# Fitting a nanobody to a bacterial SRPBCC family protein

A surface rich in alanine and glycine gives a binder few long side chains to grip. Recognition has to draw on small nonpolar patches and exposed backbone, and any polar group that loses its water needs a new partner. This is the problem posed by a site formed mainly from helix and loops on a bacterial SRPBCC family protein.

Target sequence: MATIIRQTTIDVTPAEAWAALEDFGAVHRRLAAGFVATCTLDAPEVRAITFVNGAAARERLVGVDHDARRLAYSVIESGLGFSHHNAAAQVVEQGERTVFVWTTDLLPDDLADAVAGLMDAGLAAIKATLEHQQPAQ

Starting nanobody (VHH): QVQLVESGGGLVQAGGSLRLSCAASGSISGFQIVGWYRQAPGKQRELVATIFGKSVTNYADSVKGRFTISRDNAKNTVYLQMNSLKPEDTAVYYCRHQIFRDGNIYIYWGQGTQVTVSS

Predicted starting complex, target first:
């Protein structure tokens, strides 16, 4: 059984980070440019994405809590062979800093190292995208 | 500023091996995504192999099991070990560095190195 937690500080406001995170179909442009290469919505709650390494996935939106600034999703198709996947991204405040927290729960356990590496790359891209991009309003 | 210099291409017979190198000059800091791409005459440039940071690799189906991407951080160099080469592997090979640094994304390409595999 594997749970992976990764986080990074982001030098934007919580509202700016949340605005990008909650725009589900714009992940490749607003949230994680340079990591997610393409994104299209197959349905309002399902995004089909490709990553810059050539891999593809389909992800289903599971829940959005605007007060907690938390978005949960699940990978429902990929080349990795999950038997279980749920993930959440949350924008939190720590003092004056904005922190982006990303959690993934998965089976089977032997995928954990690969997914953790992908999440590390994703967080680097998320930090760069949010800190470099124009304000999202 | 980062400059990329590829080396190690050349002519090799089918079944042979080559090791491509992509040396980065300048200060390399931050998280890096490095890829090898290739383009044969009359074809689109295609992704061959990637490495995210130090460990997460992915390969095109056509090269899986034959090609290995690796990196030596001390030398700021990424390698592509190409074994069991086939005439279909003939192409110009390019390295691409994507660097996340100081809240920015920087993309650099090498000039390309020719690999020719004769039957």
């Amino acid at each position: 059984m594997a749970t992976i937690i990764r986080q990074t500080t982001i030098d934007v406001t919580p509202a700016e980070a949340w605005a990008a995170l909650e725009d589900f179909g714009a992940v490749h442009r607003r949230l994680a440019a340079g990591f997610v290469a393409t994104c299209t919505l197959d349905a309002p709650e399902v995004r089909a994405i490709t990553f810059v390494n050539g891999a593809a996935a389909r992800e289903r939106l599971v829940g959005v809590d605007h007060d907690a600034r938390r978005l949960a999703y699940s990978v429902i198709e990929s080349g990795l062979g999950f038997s279980h996947h749920n993930a959440a991204a949350q924008v939190v405040e720590q003092g004056e800093r904005t922190v982006f927290v990303w959690t993934t729960d998965l089976l089977p356990d032997d995928l954990a190292d690969a997914v953790a590496g992908l999440m590390d790359a994703g967080l680097a891209a998320i930090k760069a995208t949010l800190e470099h991009q124009q304000p999202a309003q | 500023q980062v400059q990329l210099v590829e080396s190690g291409g050349g002519l090799v017979q089918a079944g042979g091996s080559l090791r491509l190198s992509c040396a980065a000059s300048g200060s390399i800091s931050g998280f890096q995504i490095v890829g090898w791409y290739r383009q044969a005459p009359g074809k689109q440039r295609e992704l061959v192999a990637t490495i995210f940071g130090k460990s997460v690799t992915n390969y095109a189906d056509s090269v899986k099991g034959r090609f290995t991407i690796s990196r030596d951080n001390a030398k700021n160099t990424v390698y592509l070990q190409m074994n069991s080469l086939k005439p279909e592997d003939t192409a110009v090979y390019y390295c691409r560095h994507q660097i996340f640094r100081d809240g920015n994304i920087y993309i650099y390409w090498g000039q390309g190195t020719q690999v020719t595999v004769s039957s």

All structures and binding effects described here are computed, not measured. Residues are numbered sequentially along each chain rather than by an antibody scheme.

All three binding loops start out in contact. Phe31 in CDR1, Phe52 and Val56 in CDR2, and Phe100 and Ile105 in CDR3 lie along the target helix, while binder Leu47, Thr50 and Asn58 gather around target Asn53. Each variant changes the running best, initially this starting nanobody.

## Phe31 to Val and Asn104 to Arg

With Phe31 changed to Val and Asn104 to Arg, predicted binding is stronger, and this variant becomes the running best. Phe31 covers target Asp120, Ala121 and Ala124, whereas valine reaches only Ala121. Arg104 gives up a hydrogen bond to target His132 and merely grazes the surface. The nanobody also shifts, bringing its Ile33 against target Asn53 and letting its Thr50 hydrogen-bond to that residue's backbone. The new seating may explain the gain, but neither change can be credited alone.

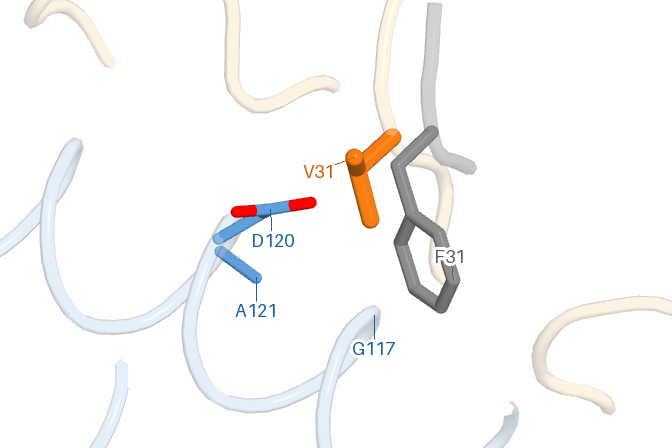
Phe31 to Val near target Gly117, Asp120 and Ala121, with the old binder laid onto the new pose (old side chain gray, new orange, target residues blue). Each close-up shows one of several predicted models, with close polar atoms joined by dashes; the discussion ignores those that don't recur across predictions.

## Thr50 to Tyr and Tyr106 to Val

Changing Thr50 to Tyr and Tyr106 to Val gives a variant that ranks far worse. In the running best, Thr50 bonds to the backbone of target Asn53, and Tyr106 rests on target Ala136. The variant cannot be placed reliably, so its contacts are unknown. Crowding at position 50 and lost contact at 106 are both plausible causes.

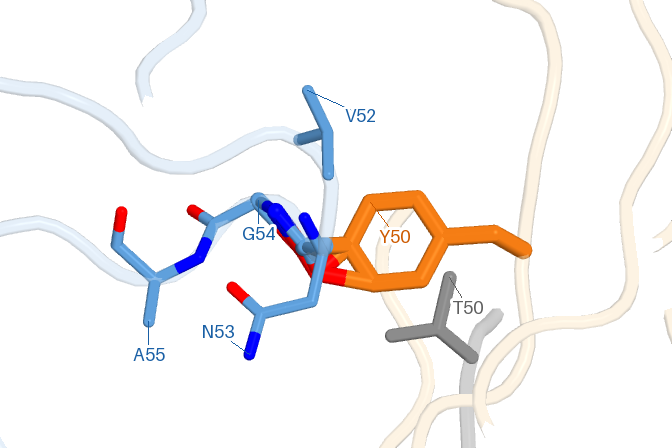
Thr50 to Tyr beside target Val52, Asn53, Gly54 and Ala55.

## Thr50 to Lys and Ile105 to Glu

The modelled interaction gets much weaker when Thr50 becomes Lys and Ile105 becomes Glu. No dependable binding arrangement emerges. Beforehand, Ile105 touches target Gly34, Ala125 and Pro135 and makes a backbone hydrogen bond with target Ala136. That uncharged patch probably offers glutamate little in return for shedding water, and lysine is unlikely to reproduce threonine's short link to target Asn53.

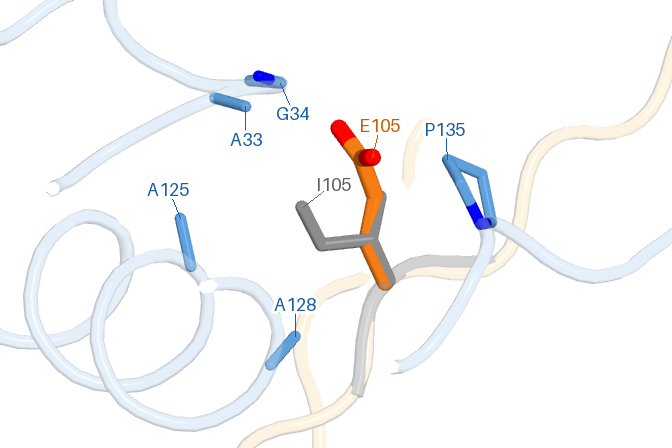
Ile105 to Glu, laid onto the earlier pose, near target Gly34, Ala125 and Pro135.

## Gly103 to Asn

On its own, Gly103 to Asn comes out far behind in the prediction. Glycine only skims the target helix. Asparagine contacts target Lys127, while binder Tyr108 loses target Gln137. These small differences hardly explain so large a drop. Glycine allows backbone angles that other residues resist, and CDR3 may need that freedom.

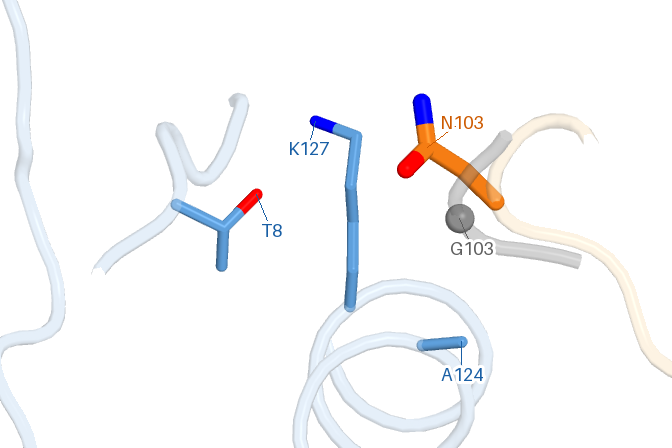
Gly103 to Asn with target Thr8, Ala124 and Lys127.

## Arg104 to Asp

Predicted binding is weaker after changing Arg104 to Asp. Where arginine makes only glancing contact, aspartate forms a hydrogen bond to target His132. However, binder Ile105 loses its backbone bond to target Ala136, and binder Tyr106 and Ile107 lose contacts with target Ala136 and Pro135, respectively. The new bond seems not to repay the loosening of the neighbouring segment.

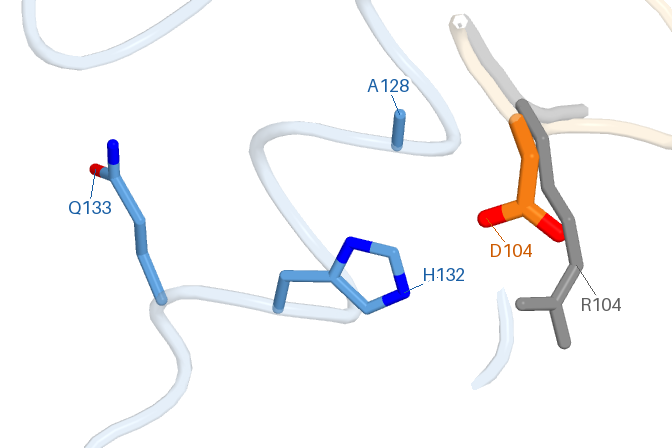
Arg104 to Asp near target Ala128, His132 and Gln133.

## Phe52 to Tyr and Asn58 to Arg

The variant combining Phe52 to Tyr with Asn58 to Arg ranks much worse. Phe52 normally lies against target Gly117 and Leu118, and Asn58 bonds to the backbone of target Asn53 and Gly54. A hydroxyl may be poorly accommodated at the first site, or a long, charged chain at the second. Without a trustworthy model of this complex, both ideas remain conjecture.

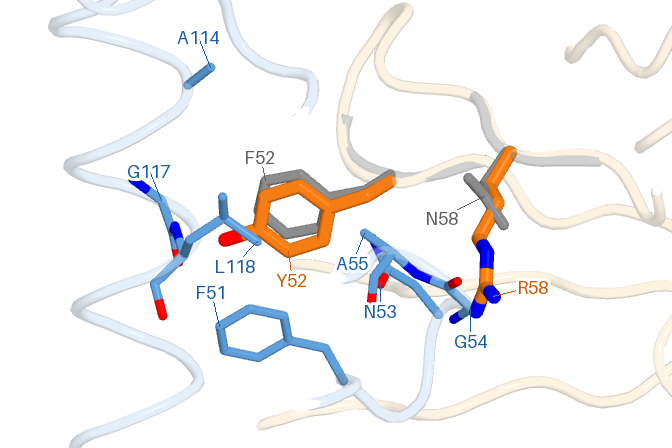
Phe52 to Tyr and Asn58 to Arg, laid onto the earlier pose, near target Asn53, Gly54, Gly117 and Leu118.

## Thr50 to Ser

Thr50 to Ser leaves predicted binding about the same, and the running best keeps threonine. Serine preserves both the contact with target Asn53 and the hydrogen bond to its backbone. This suggests that a small side chain with a hydroxyl is enough, and that threonine's methyl group adds little.

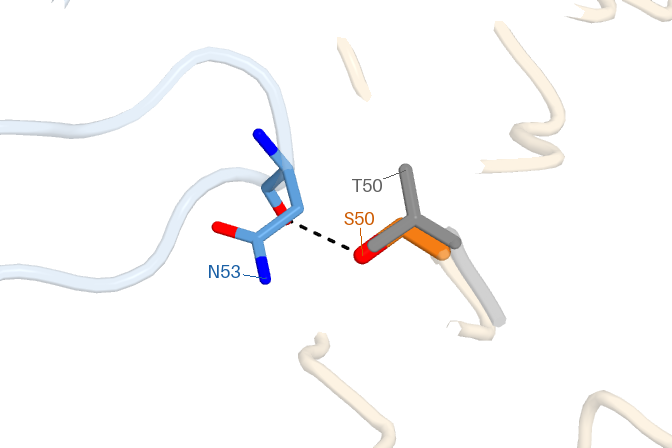
Thr50 to Ser beside target Asn53.

## Ile105 to Ala and Ile107 to Val

Shortening Ile105 to Ala and Ile107 to Val makes the modelled interaction far weaker, with no reliable placement on the target. Both isoleucines touch target Pro135 and form backbone hydrogen bonds with target Ala136. The smaller residues have the same backbone groups, so lost nonpolar bulk at one or both positions is a likely cause.

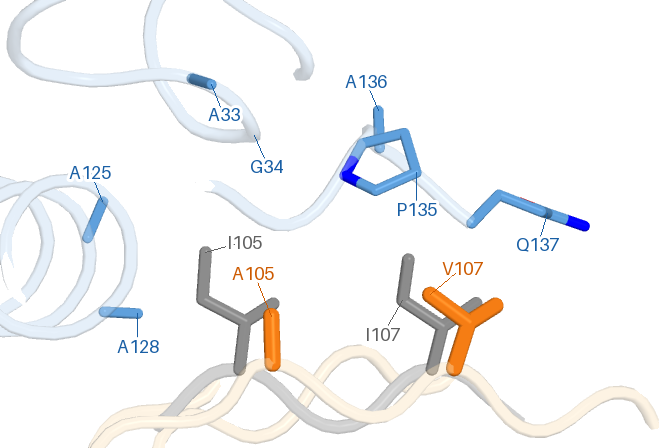
Ile105 to Ala and Ile107 to Val near target Gly34, Ala125, Pro135 and Ala136.

## Ile33 to Phe

Ile33 to Phe comes out far ahead in the prediction and is carried forward. Isoleucine touches only target Asn53. The ring keeps that contact and extends to target Phe35, Val52 and Leu118, while binder Val31 picks up target Gly117. Because this change is made alone, the gain belongs to it. Phenylalanine appears to fill a hydrophobic recess where two target loops meet the helix.

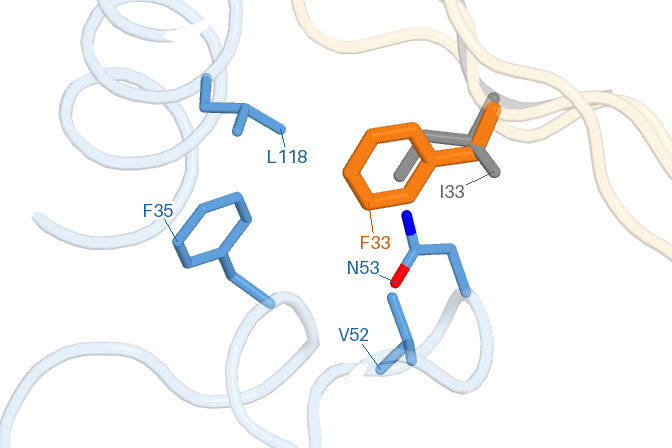
Ile33 to Phe with target Phe35, Val52, Asn53 and Leu118.

## Gly103 to Tyr and Ile107 to Phe

With Gly103 changed to Tyr and Ile107 to Phe, the design ranks far worse than the new running best. Its position on the target is uncertain. Tyrosine replaces a glycine that scarcely meets the helix and may strain the loop, while a rigid ring at 107 may fit target Pro135 less well than isoleucine does.

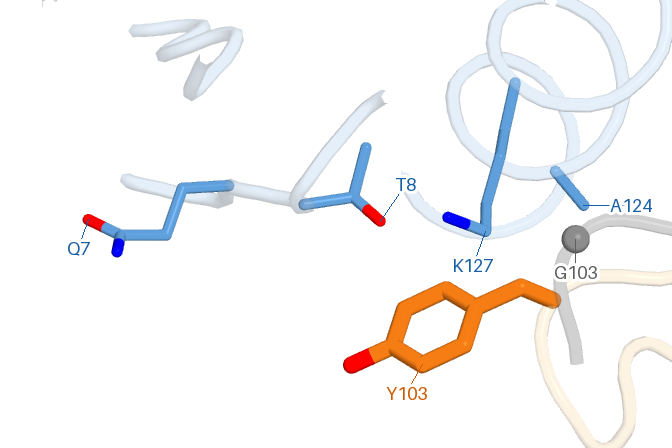
Gly103 to Tyr near target Gln7, Thr8, Ala124 and Lys127.

## Gly103 to Asp and Arg104 to Trp

Predicted binding is much weaker for Gly103 to Asp together with Arg104 to Trp. Two light contacts become closer ones, with Asp103 against target Lys127 and Trp104 against target His132. Yet the aspartate also sits near the negative charge of target Glu131. Repulsion may contribute, although neutral asparagine also fares badly here, making the loss of glycine the more general explanation. Tryptophan's share is unknown.

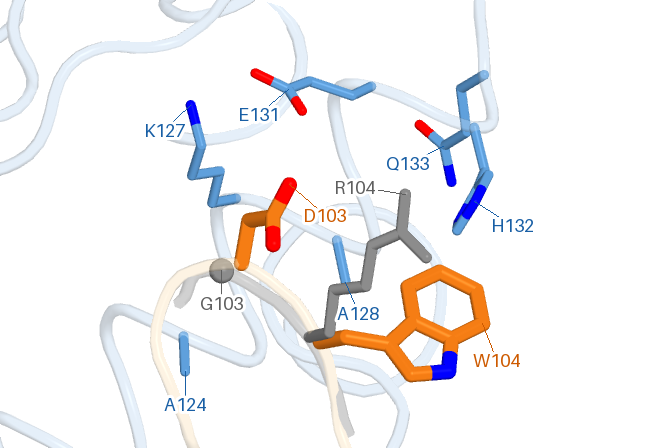
Gly103 to Asp and Arg104 to Trp near target Lys127, Glu131 and His132.

## Phe52 to Met and Arg104 to Tyr

Pairing Phe52 to Met with Arg104 to Tyr puts the variant behind in the prediction. Methionine meets target Ala114, Gly117 and Leu118, just as phenylalanine does, and tyrosine settles against target Gln133, which arginine only brushes. Binder Ile107 loses contact with target Pro135, as it does with aspartate at 104. That loss or methionine's flexibility could matter, but the contacts do not decide the question.

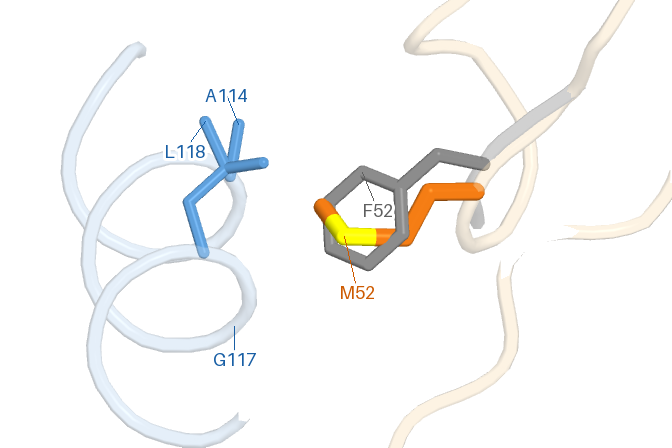
Phe52 to Met beside target Ala114, Gly117 and Leu118.

## Phe52 to Trp and Phe100 to Ile

When Phe52 becomes Trp and Phe100 becomes Ile, the modelled interaction gets far weaker. The nanobody shifts, and tryptophan leaves target Ala114 and Gly117 for the patch around target Phe35, Val52 and Leu118. Binder Phe33 loses target Phe35 and Leu118, suggesting that the two rings compete for one space. Ile100 touches target Ala124 and Ala125 but lacks phenylalanine's contacts with target Phe35 and Ala121, so either change could be costly.

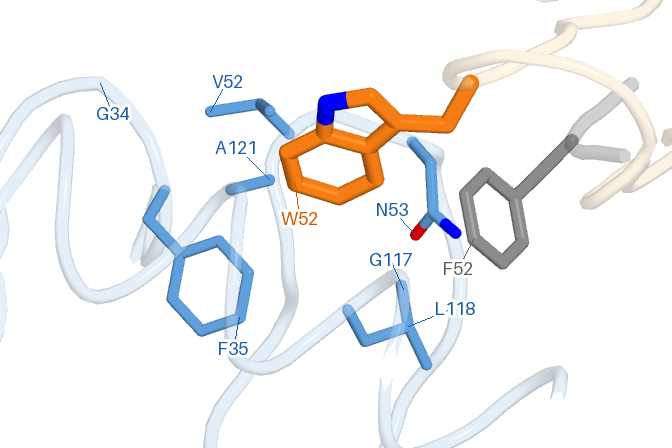
Phe52 to Trp near target Phe35, Val52, Asn53, Leu118 and Ala121.

## Phe100 to His

Phe100 to His ranks far worse. Phenylalanine spans target Phe35, Ala121 and Ala125. Histidine touches target Ala121 and Ala124 and bonds to the backbone of the former, but gives up the other two partners. Binder Val31 and Phe33 also lose helix contacts. A smaller, polar ring apparently cannot replace the hydrophobic coverage, even with an added hydrogen bond.

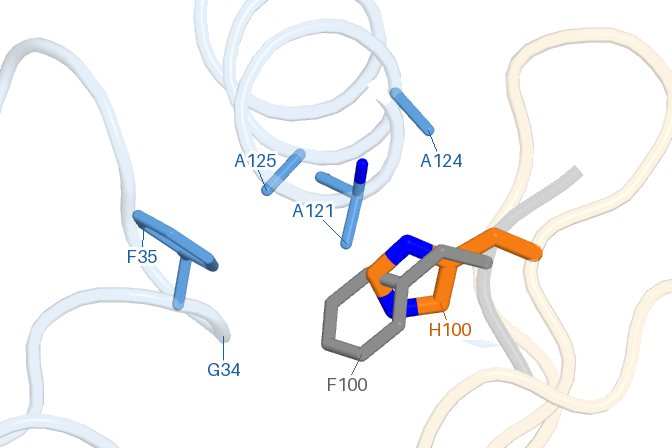
Phe100 to His with target Phe35, Ala121, Ala124 and Ala125.

## Phe33 to His and Gln98 to His

Changing both Phe33 and Gln98 to His makes predicted binding much weaker, and the model finds no convincing way to seat the nanobody. In the running best, Phe33 covers target Phe35, Val52 and Leu118, while Gln98 bonds to the backbone of target Gly34. Histidine may be too polar for the first role or poorly shaped for the second.

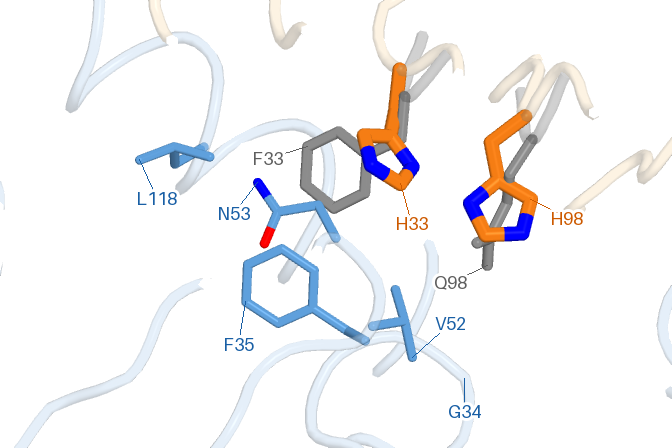
Phe33 to His and Gln98 to His, laid onto the earlier pose, near target Gly34, Phe35, Val52 and Leu118.

## Val56 to Leu and Asn58 to Phe

The variant with Val56 to Leu and Asn58 to Phe ranks better and becomes the running best. Valine hardly reaches target Leu80, whereas the longer leucine rests against it. Asn58, which at this stage touches target Gly54 and Ala55 without its earlier hydrogen bonds, gives way to a ring lying on target Gly54. Glycine leaves its backbone open to a flat side chain, so added nonpolar contact at either position may explain the gain.

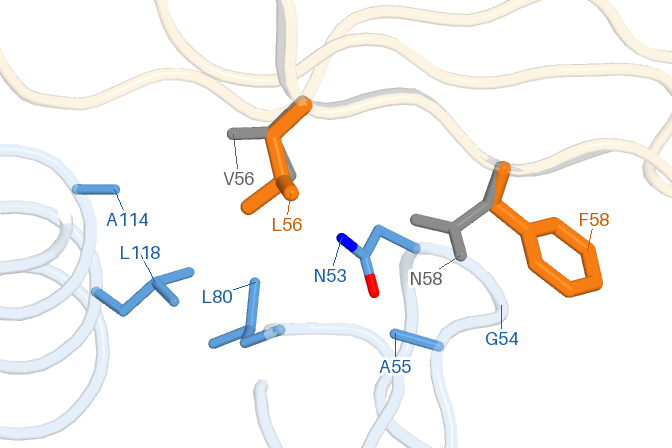
Val56 to Leu and Asn58 to Phe near target Gly54, Ala55, Leu80 and Ala114.

## The resulting design

The overall best carries Phe31 to Val, Ile33 to Phe, Val56 to Leu, Asn58 to Phe and Asn104 to Arg. It ranks far better than the start, and its interface is predicted with confidence.

Final sequence: QVQLVESGGGLVQAGGSLRLSCAASGSISGVQFVGWYRQAPGKQRELVATIFGKSLTFYADSVKGRFTISRDNAKNTVYLQMNSLKPEDTAVYYCRHQIFRDGRIYIYWGQGTQVTVSS

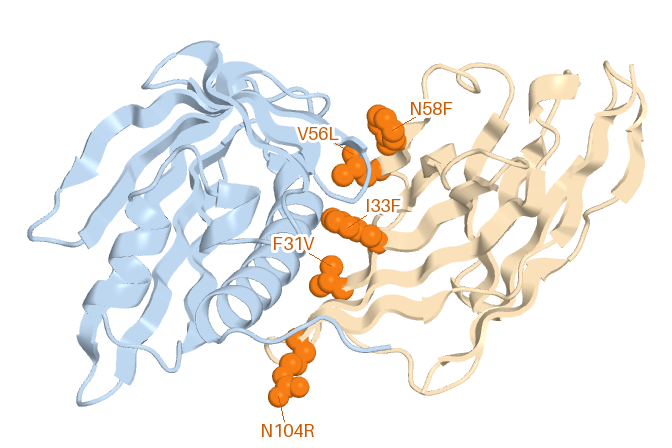
The final complex, with the target pale blue, the binder pale orange and the side chains that differ from the start as orange spheres.

## What this target wants from a binder

The predictions favor a hydrophobic centre built from phenylalanines. Binder Phe33, the clearest single gain, covers target Phe35, Val52 and Leu118. Binder Phe100 bridges target Phe35 and the helix alanines, and binder Phe52 lies by target Gly117 and Leu118. Leucine at 56 and phenylalanine at 58, favored as a pair, extend this surface to target Leu80 and Gly54.

The favored hydrogen bonds go to the target's backbone: from threonine or serine at 50 to target Asn53, from Gln98 to target Gly34, and from the backbones of Ile105 and Ile107 to target Ala136. Those isoleucines also contact target Pro135. Glycine is preferred at binder position 103, and valine at 31 is favored together with arginine at 104.

The predictions discourage histidine in the hydrophobic centre and aspartate at 104. Judging only from paired changes, they also disfavor large residues at 50, replacing Phe52, and resizing or charging the isoleucines at 105 and 107. An extra hydrogen bond is not predicted to pay for itself here when it costs neighbouring nonpolar contacts.